# Fitting a nanobody to a loop on (R)-2-hydroxyglutarate dehydrogenase

A phenylalanine sits in a loop of our target, (R)-2-hydroxyglutarate dehydrogenase (HgdH) from Acidaminococcus fermentans. It has a valine for a neighbour and acidic residues on either side of the pair, so a few residues of chain offer both greasy and charged surfaces.

The target sequence: MKVLCYGVRDVELPIFEACNKEFGYDIKCVPDYLNTKETAEMAAGFDAVILRGNCFANKQNLDIYKKLGVKYILTRTAGTDHIDKEYAKELGFPMAFVPRYSPNAIAELAVTQAMMLLRHTAYTTSRTAKKNFKVDAFMFSKEVRNCTVGVVGLGRIGRVAAQIFHGMGATVIGEDVFEIKGIEDYCTQVSLDEVLEKSDIITIHAPYIKENGAVVTRDFLKKMKDGAILVNCARGQLVDTEAVIEAVESGKLGGYGCDVLDGEASVFGKDLEGQKLENPLFEKLVDLYPRVLITPHLGSYTDEAVKNMVEVSYQNLKDLAETGDCPNKIK

The starting binder, a nanobody of 121 residues: QVQLQESGGGLVQPGSSLRLSCAASGFTFSSYAMAWVRQAPGKGPEWVSSISYSGSTTYYATSVKGRFSISRDNPSKTLYLQMNSLRPEDSAVYYCARTIWVDSGKTYDYRGQGTQVTVSS

Here is the predicted structure of the unmutated complex.
């Protein structure tokens, strides 16, 4: 079976090859994304494709895939909005995704950003990079063991974040719409209002539900403790960006860390050094460094996350090809 | 007792310059990062600029970058804001603040009455 893998970076190639030893596919990895007719036509002679989130399986590209004889559409992502699922089903494409690949990778990045903000390491190291070793009051820090950490969303990722902060000695509280069992050793489940009122650090791990809109609103921020830290490594749409900028600027937030932005496709993955950003809110966020930390959607850019994405995608393809079904089928 | 006293505001035309001062007393001025924050009528506080304790590192809101310059003189315990190319949107009460630790993290400690800047044609 011939498999075309899009959006593969050089550092990921050994992982694609190593994972394939158990499956024996004829794989071709390309750095290109599925985003033009030309990149869709790369699938000529292939039985299956493995997409990423910046690949667009729209009607045009799906028509090309059907004409080329592509049979299976896999995506190594938890999100599937980049695929026109209705049209793909109409054309008869079986599809599968990777619902989870490393909760630890994303939780670790959130913890890292929180700790960098708490201990002022971006501020301090940016100064020492310029040979300034003076210590000032802006560097004075609260130890995490004296903090309450609030986790909004207690799914797989949120529970790992809670475990890590607990292991560091923090008091950990969390909120979820469901009662979460089995967390009592490392997290006290409370209401959202109690998270807002008590937390020195809040980390967001909730799903984005379009009907609910943003979770982090001006009202959410108003209820937070003065000088608290907020981190969002979940979905950009969970946060009202303008509200967060205002809160950082006023000092209501002591710091903001994120790995996602609403509208991030306009900047992430691009080298825009020396250029003014088109989105004025993103320009303001960048200007607030080091009180605002932005990583460009790196949450799953780890050895374990890539390994799991690739292994699950290869298994999904095997299951679809052998039985017509798989546990991770896009329905 | 910690005191911060702002001065140097006034009524000016668009394109004018003003220099704000903040006299500090009652604490070790050279140990604190300092900020300017402004508040227009009916709006919340807006951070304008920050400066490290030594004066070596400065930060600016996007709306003022390139027009405003923050500085400090540690011997005289004075914080400054040089405001050039003033616009009507800059009209506000300007507050001097020190960066302090509270239970939930860092925040701005406002102690003065502020100084009014009004930019009108």
């Amino acid at each position: 079976m011939k498999v075309l893998c899009y959006g593969v970076r050089d550092v990921e190639l050994p992982i694609f090859e190593a994972c394939n030893k158990e499956f024996g596919y004829d794989i071709k990895c390309v750095p290109d994304y599925l985003n033009t007719k030309e990149t869709a036509e790369m699938a000529a002679g292939f039985d299956a494709v493995i997409l990423r989130g910046n690949c667009f399986a729209n009607k045009q590209n799906l028509d090309i895939y059907k004409k080329l004889g592509v049979k299976y559409i896999l995506t190594r992502t938890a999100g599937t909005d980049h695929i026109d699922k209705e049209y793909a089903k109409e054309l008869g494409f079986p599809m599968a995704f990777v619902p989870r690949y490393s909760p630890n990778a994303i939780a670790e990045l959130a913890v890292t950003q929180a700790m960098m903000l708490l201990r002022h390491t971006a501020y301090t190291t940016s100064r020492t990079a310029k040979k300034n070793f003076k210590v000032d009051a802006f560097m004075f820090s609260k130890e995490v063991r004296n903090c309450t950490v609030g986790v909004v969303g207690l799914g797989r990722i949120g529970r790992v974040a809670a475990q890590i902060f607990h292991g560091m000695g923090a008091t950990v509280i969390g909120e979820d719409v469901f009662e979460i069992k089995g967390i009592e050793d490392y997290c006290t489940q409370v209401s959202l209002d109690e998270v807002l009122e008590k937390s020195d650090i809040i980390t967001i791990h909730a799903p984005y539900i379009k009907e609910n809109g943003a979770v982090v609103t001006r009202d959410f921020l108003k209820k937070m403790k003065d000088g608290a830290i907020l981190v969002n490594c979940a979905r950009g749409q969970l946060v009202d960006t303008e509200a967060v900028i205002e809160a950082v600027e006023s000092g209501k937030l002591g710091g903001y860390g994120c790995d996602v932005l609403d509208g991030e496709a306009s900047v992430f993955g691009k080298d825009l050094e020396g250029q003014k950003l088109e989105n004025p809110l993103f320009e303001k966020l960048v200007d607030l460094y080091p009180r605002v930390l932005i990583t460009p959607h790196l949450g799953s850019y780890t050895d374990e996350a890539v390994k799991n994405m690739v292994e699950v995608s290869y298994q999904n393809l095997k299951d679809l090809a052998e039985t017509g079904d798989c546990p991770n089928k896009i329905k | 007792q910690v005191q911060l006293q702002e001065s140097g505001g006034g009524l000016v035309q668009p394109g004018s310059s003003l220099r704000l001062s903040c006299a500090a007393s009652g604490f070790t001025f050279s140990s604190y990062a300092m900020a300017w924050v402004r508040q227009a009528p009916g709006k919340g506080p807006e951070w304008v600029s920050s400066i490290s304790y030594s004066g070596s590192t400065t930060y600016y809101a996007t709306s003022v970058k390139g027009r405003f310059s923050i500085s400090r003189d540690n011997p005289s315990k004075t914080l400054y804001l040089q405001m050039n190319s003033l616009r009507p949107e800059d009209s506000a009460v300007y507050y001097c603040a020190r960066t302090i630790w509270v239970d939930s993290g860092k925040t701005y400690d406002y102690r003065g009455q502020g100084t009014q800047v009004t930019v009108s044609s």

All structures and binding effects here are computed predictions, and none is an experimental finding. A script picks the swaps and makes each candidate from the best design so far. Residues are numbered sequentially along each chain, not by an antibody scheme, and CDR1, CDR2 and CDR3 are the nanobody's three binding loops.

## CDR3 and the neighbouring loops

The first candidate is A35H+W101Y, which changes Ala35 in the binder's CDR1 and Trp101 in its CDR3. Neither has contacts we can trust, because the starting design cannot be placed reliably on the target. After these swaps, the predicted affinity is just as poor. The placement is still uncertain, and the starting design stays.

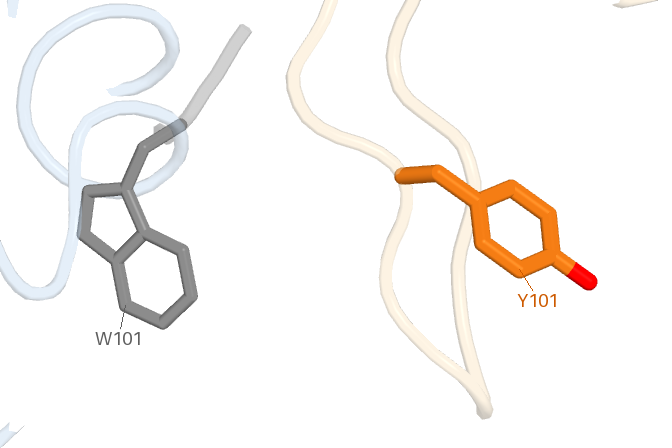
W101Y, with the old binder laid onto the new pose, the old side chain gray and the new one orange; target residues, blue in the close-ups, are too distant to be drawn here. In every panel, a dashed line is a polar contact in that particular model; the text goes by what most predictions agree on, which may be fewer bonds.

Next, T57R replaces a small CDR2 threonine, which has no defined partner, with a long, positively charged arginine. The T57R variant is predicted to keep the same poor affinity. The added charge does not settle the nanobody on any one site, and the swap is dropped.

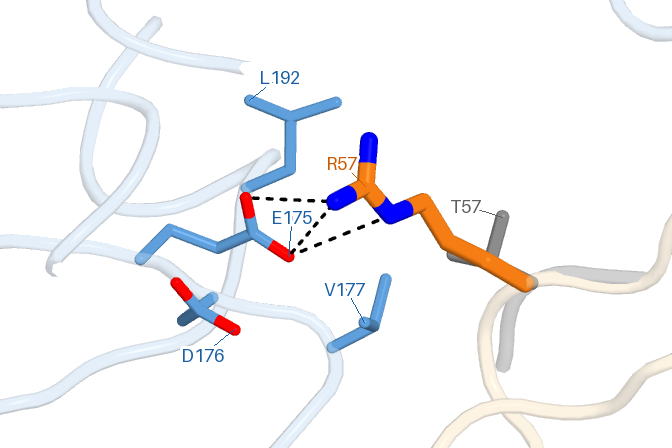
T57R, with the old binder laid onto the new pose, beside target residues Glu175, Asp176, Val177 and Leu192.

T57R+D103P pairs that arginine with a proline in place of CDR3's Asp103, another residue without an assignable contact. Taken together, the two appear binding-neutral in the prediction. No dependable pose emerges, so we remain with the starting design.

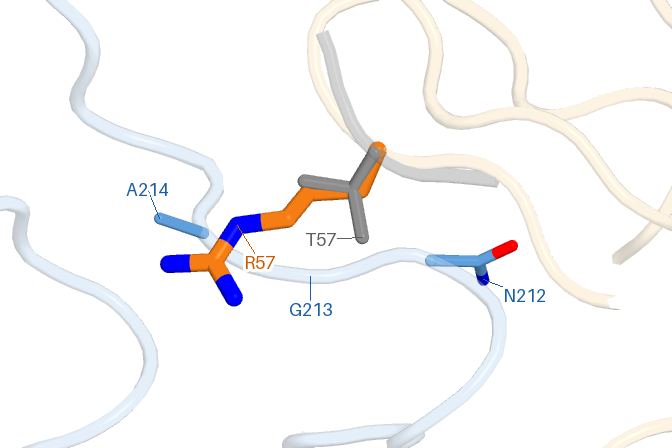
T57R, with the old binder laid onto the new pose, near target residues Asn212, Gly213 and Ala214.

D103P then comes alone, removing the same aspartate and its negative charge. Its computed effect on binding is neutral, and it is not kept. Proline limits the shapes a loop can adopt, but that apparently does little for a binder with no clear place to sit.

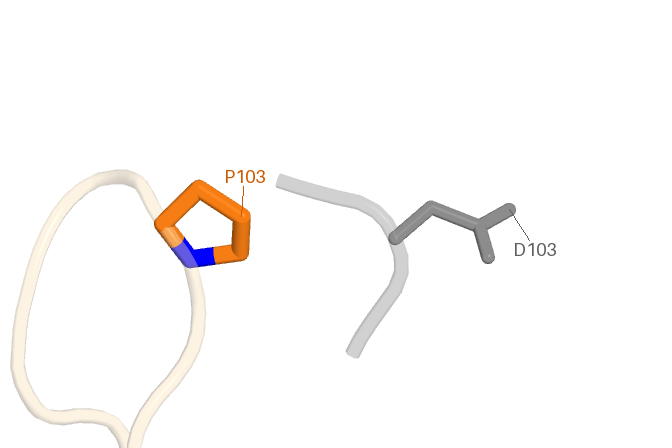
D103P, with the old binder laid onto the new pose and no target residue near enough to draw.

A35H+W101Y+K106L repeats the first pair and adds a leucine in place of CDR3's Lys106, whose partners are equally uncertain. Introduce these three and what you get is no shift in predicted binding. There is still no reliable interface to interpret, and the starting design stands.

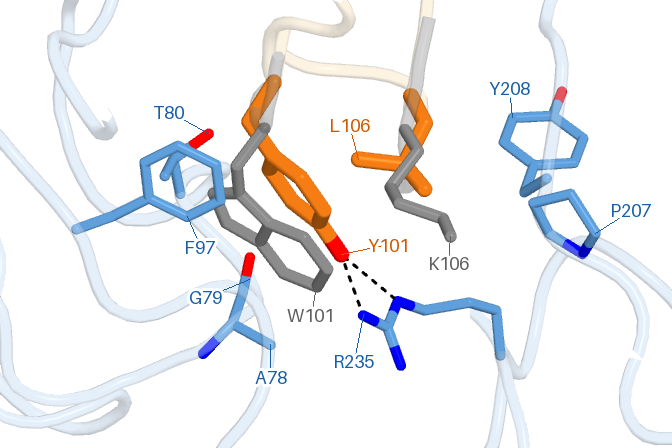
W101Y and K106L, with the old binder laid onto the new pose, among target residues including Ala78, Thr80, Phe97, Pro207 and Arg235.

T99I+W101R+K106Y changes three CDR3 residues, Thr99, Trp101 and Lys106, none with an established contact. This variant is expected to show far stronger binding than the starting design, and it becomes the best design so far.

Now there is an interface to read. The binder's Ile99 rests against target Phe178. Its Arg101 lies against the same residue and forms a salt bridge, a pairing of opposite charges, with target Asp176. Its Tyr106 nestles among target Val177, Phe178, Pro207 and Ile209. The gain probably comes from covering a hydrophobic patch while matching the charge at its edge, though no single swap can take the credit.

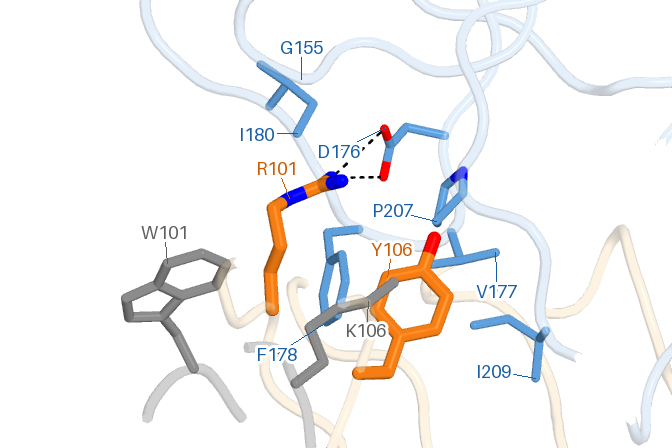
W101R and K106Y, with the old binder laid onto the new pose, among target residues including Asp176, Val177, Phe178, Pro207 and Ile209.

## Around CDR2 and across to CDR3

Y59W enlarges the binder's Tyr59, a CDR2 residue that leans on target Asn212. After Y59W, the modelled affinity is about the same, and the best design so far is unchanged.

The tryptophan keeps the Asn212 contact and also reaches target Val177. Elsewhere, binder Tyr32 settles against target Phe178 and binder Tyr53 gains a hydrogen bond to target Gln189. However, binder Arg101 comes close to target Arg159, and repulsion between the two positive charges may offset those gains.

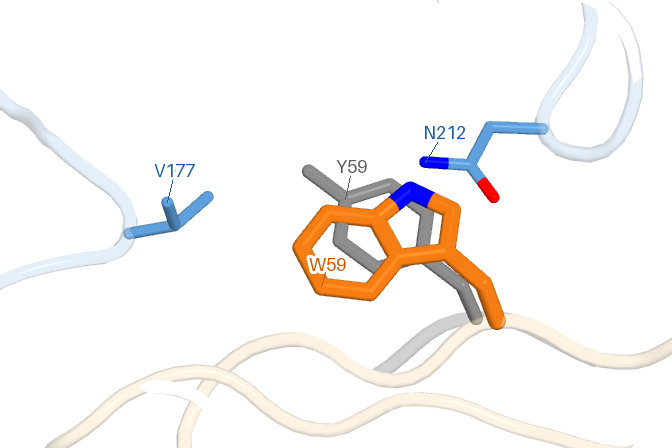
Y59W beside target residues Val177 and Asn212.

A61S adds a hydroxyl group to Ala61, a residue of the nanobody's framework with no consistent target contact. The A61S variant roughly keeps its predicted affinity and is not carried forward. The serine finds no lasting partner either, which is probably why so little changes.

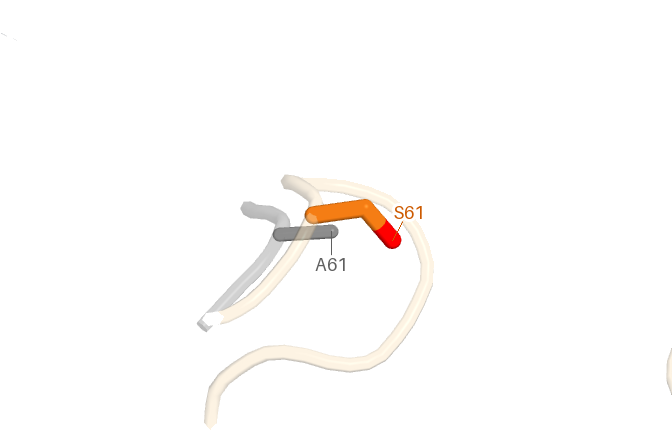
A61S, with no target residue close enough to be drawn.

Y53M+S56Y+Y106W spans CDR2 and CDR3. The binder's Tyr53 makes a backbone-to-backbone hydrogen bond with target Val177 and lies against Val177, Phe178, Glu179 and Gln189. Binder Ser56 only grazes target Ser191, while binder Tyr106 covers the patch formed by target Val177, Phe178, Pro207 and Ile209. Taken as a set, these swaps appear to disfavor predicted binding severely, and they are discarded.

The nanobody can no longer be placed with confidence. Replacing two closely fitted tyrosines at once is a plausible cause, but so is the new bulk at position 56.

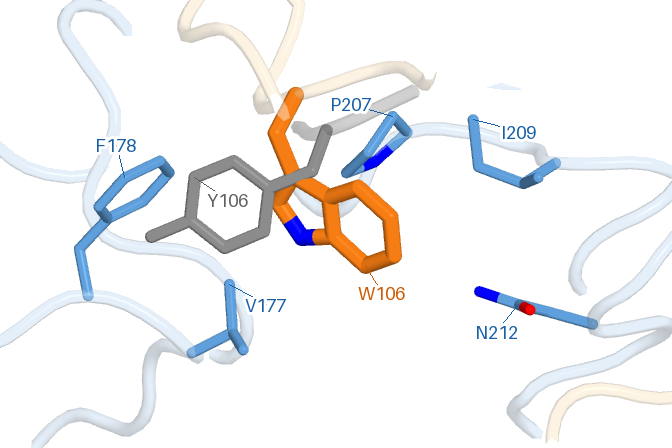
Y106W, with the old binder laid onto the new pose, beside target residues Val177, Phe178, Pro207, Ile209 and Asn212.

Y59W+S104E revisits the binder's Tyr59, next to target Asn212, and also changes CDR3's Ser104, which has no regular contact with the target. The predicted effect on binding is favorable, and both swaps enter the best design so far.

Binder Trp59 again touches target Val177 and Asn212. The new Glu104 rests on target Ala78 and forms a salt bridge with target Arg235. Since Y59W alone makes little difference, the glutamate is the likely source of the gain, either by itself or in concert with the tryptophan.

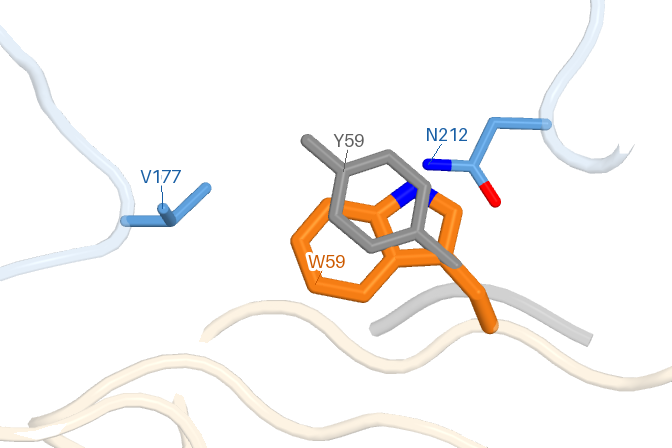
The Y59W swap of this pair, with target residues Val177 and Asn212.

## CDR1, the hydrophobic centre and the charged rim

S30Y+Y32V+I99V+Y106W alters both the edge and the centre of the interface. In CDR1, Ser30 brushes target Glu179 and Tyr32 makes only slight contact with target Phe178. In CDR3, Ile99 sits against Phe178, and Tyr106 spans the hydrophobic patch. Introduce these four swaps and what you get is a decline in computed binding, so none is kept.

Binder Tyr30 and Val32 remain marginal contacts, and Val99 still meets target Phe178. Binder Trp106 holds on to target Val177 and Ile209 but loses Phe178 and Pro207. Binder Ala33 also loses its packing against target Val177, as does binder Tyr53 against target Gln189. The larger ring at 106 may fit poorly and nudge its neighbours away. Both candidates containing Y106W fare worse, though neither isolates it.

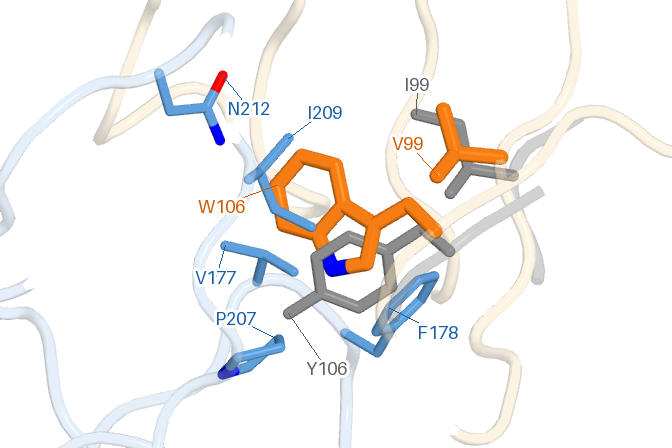
Y106W and I99V with target residues Val177, Phe178, Pro207, Ile209 and Asn212.

T28D+S56T+T57R+V102T+D103P involves all three binder loops. Thr28 just reaches target Lys181, while the binder's Ser56, Thr57 and Val102 have no persistent partners. Binder Asp103 lies against target Pro99 and forms salt bridges with target Arg100 and Arg156. This variant is predicted to show stronger binding than the best design so far, and all five swaps are carried forward.

Binder Asp28 now pairs with target Lys181, although it also sits near the like-charged target Glu179. Binder Arg57 forms a salt bridge with target Glu175 and lies against Leu192. The two new threonines make no steady contact. Binder Pro103 keeps the contact with target Pro99 but gives up both of the aspartate's salt bridges, and the bridge from binder Glu104 to target Arg235 disappears too.

Salt bridges are evidently not all worth the same. The new ones flank the target's Phe178 and may help secure the central contacts, while the proline may stiffen CDR3, but the contributions cannot be separated. T57R and D103P do nothing for the starting design, so any benefit from them presumably depends on the rest of the interface.

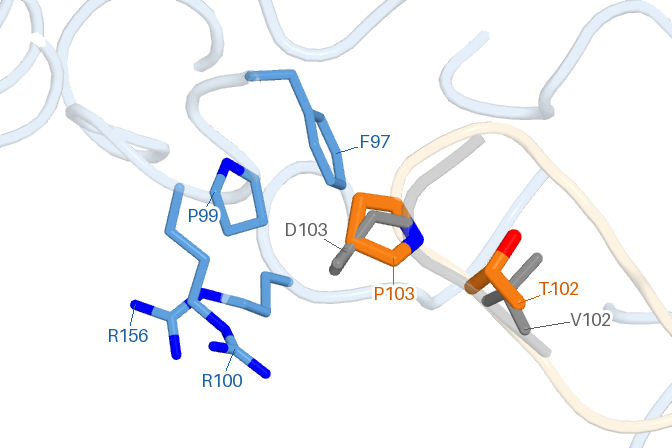
D103P and V102T with target residues Phe97, Pro99, Arg100 and Arg156.

D28Y+S31H+A33F puts three aromatic side chains into CDR1. Going in, the binder's Asp28 has its salt bridge with target Lys181. Binder Ser31 is hydrogen-bonded to target Glu179, including backbone to backbone, and binder Ala33 is tucked against target Val177 and Phe178. After these swaps, the predicted affinity is far lower, and the candidate is set aside.

No trustworthy pose remains to show why. A phenylalanine may well be too large for the alanine's space, and disturbing the polar contacts at 28 and 31 could add to the cost.

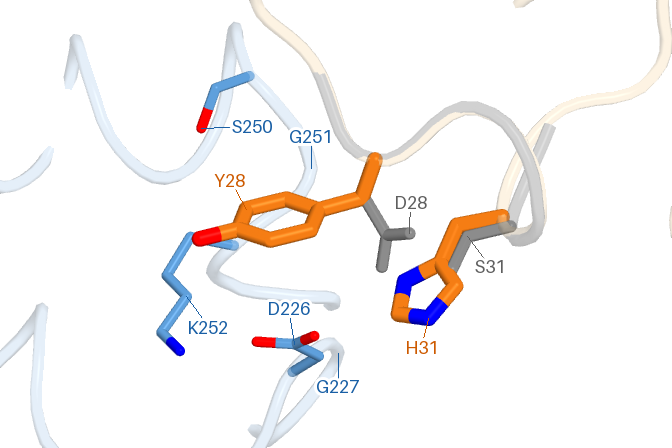
D28Y and S31H, with the old binder laid onto the new pose, near target residues Asp226, Gly227, Ser250, Gly251 and Lys252.

R57F replaces the CDR2 arginine that pairs with target Glu175 and rests on target Leu192. The R57F variant loses a great deal of predicted affinity and is not kept.

This one swap is enough to leave the nanobody's placement uncertain. The missing salt bridge may be only part of the reason, because earlier designs find the site with threonine here. A rigid, nonpolar ring may also crowd the interface or shield target Glu175 from water without offering it a partner.

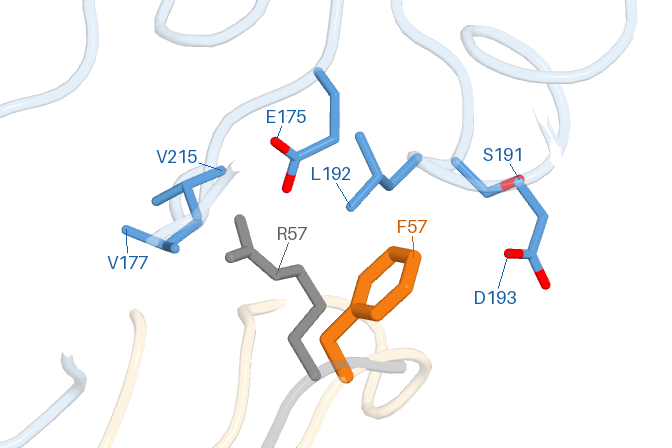
R57F among target residues Glu175, Val177, Ser191, Leu192, Asp193 and Val215.

## The interface as a whole

The best design overall is the starting nanobody with T28D+S56T+T57R+Y59W+T99I+W101R+V102T+D103P+S104E+K106Y. It is predicted to bind far better than the start, and its interface is modelled with confidence.

Its sequence: QVQLQESGGGLVQPGSSLRLSCAASGFDFSSYAMAWVRQAPGKGPEWVSSISYSGTRTWYATSVKGRFSISRDNPSKTLYLQMNSLRPEDSAVYYCARIIRTPEGYTYDYRGQGTQVTVSS

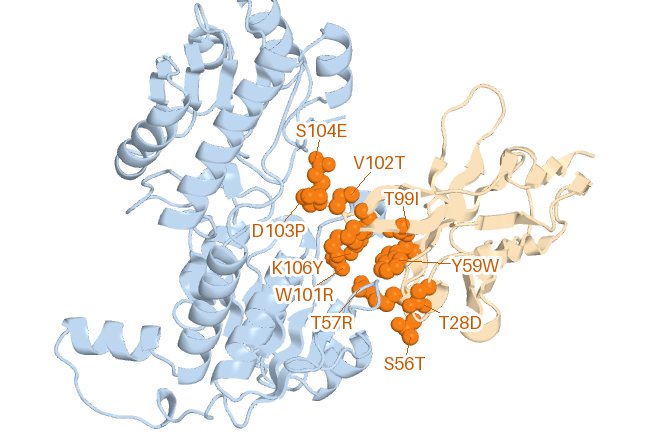
The whole final complex, with the target pale blue, the binder pale orange and the side chains that differ from the start as orange spheres.

The predictions favor a binder that surrounds the target's Val177 and Phe178. In CDR3, that means a hydrophobic side chain such as isoleucine at 99, an arginine at 101 to reach target Asp176, and a tyrosine at 106 extending to target Pro207 and Ile209. The other binder loops complete the enclosure with small residues at 33 and 52 and aromatic ones at 32, 53 and 59. Backbone hydrogen bonds from binder Ser31 and Tyr53 hold the target's loop on either side of Phe178.

Around that centre, the favored design matches charges, with binder Arg57 facing target Glu175 and binder Asp28 facing target Lys181. The case for binder Glu104 is less certain, since it arrives with a gain but its salt bridge does not last.

The main thing to avoid appears to be extra bulk where the fit is already close. Phenylalanine at binder position 57 is clearly disfavored, while phenylalanine at 33, tryptophan at 106 and the removal of Tyr53 are suspects from combined swaps. The predictions favor a snug cover over the target's valine and phenylalanine, with complementary charges along the rim.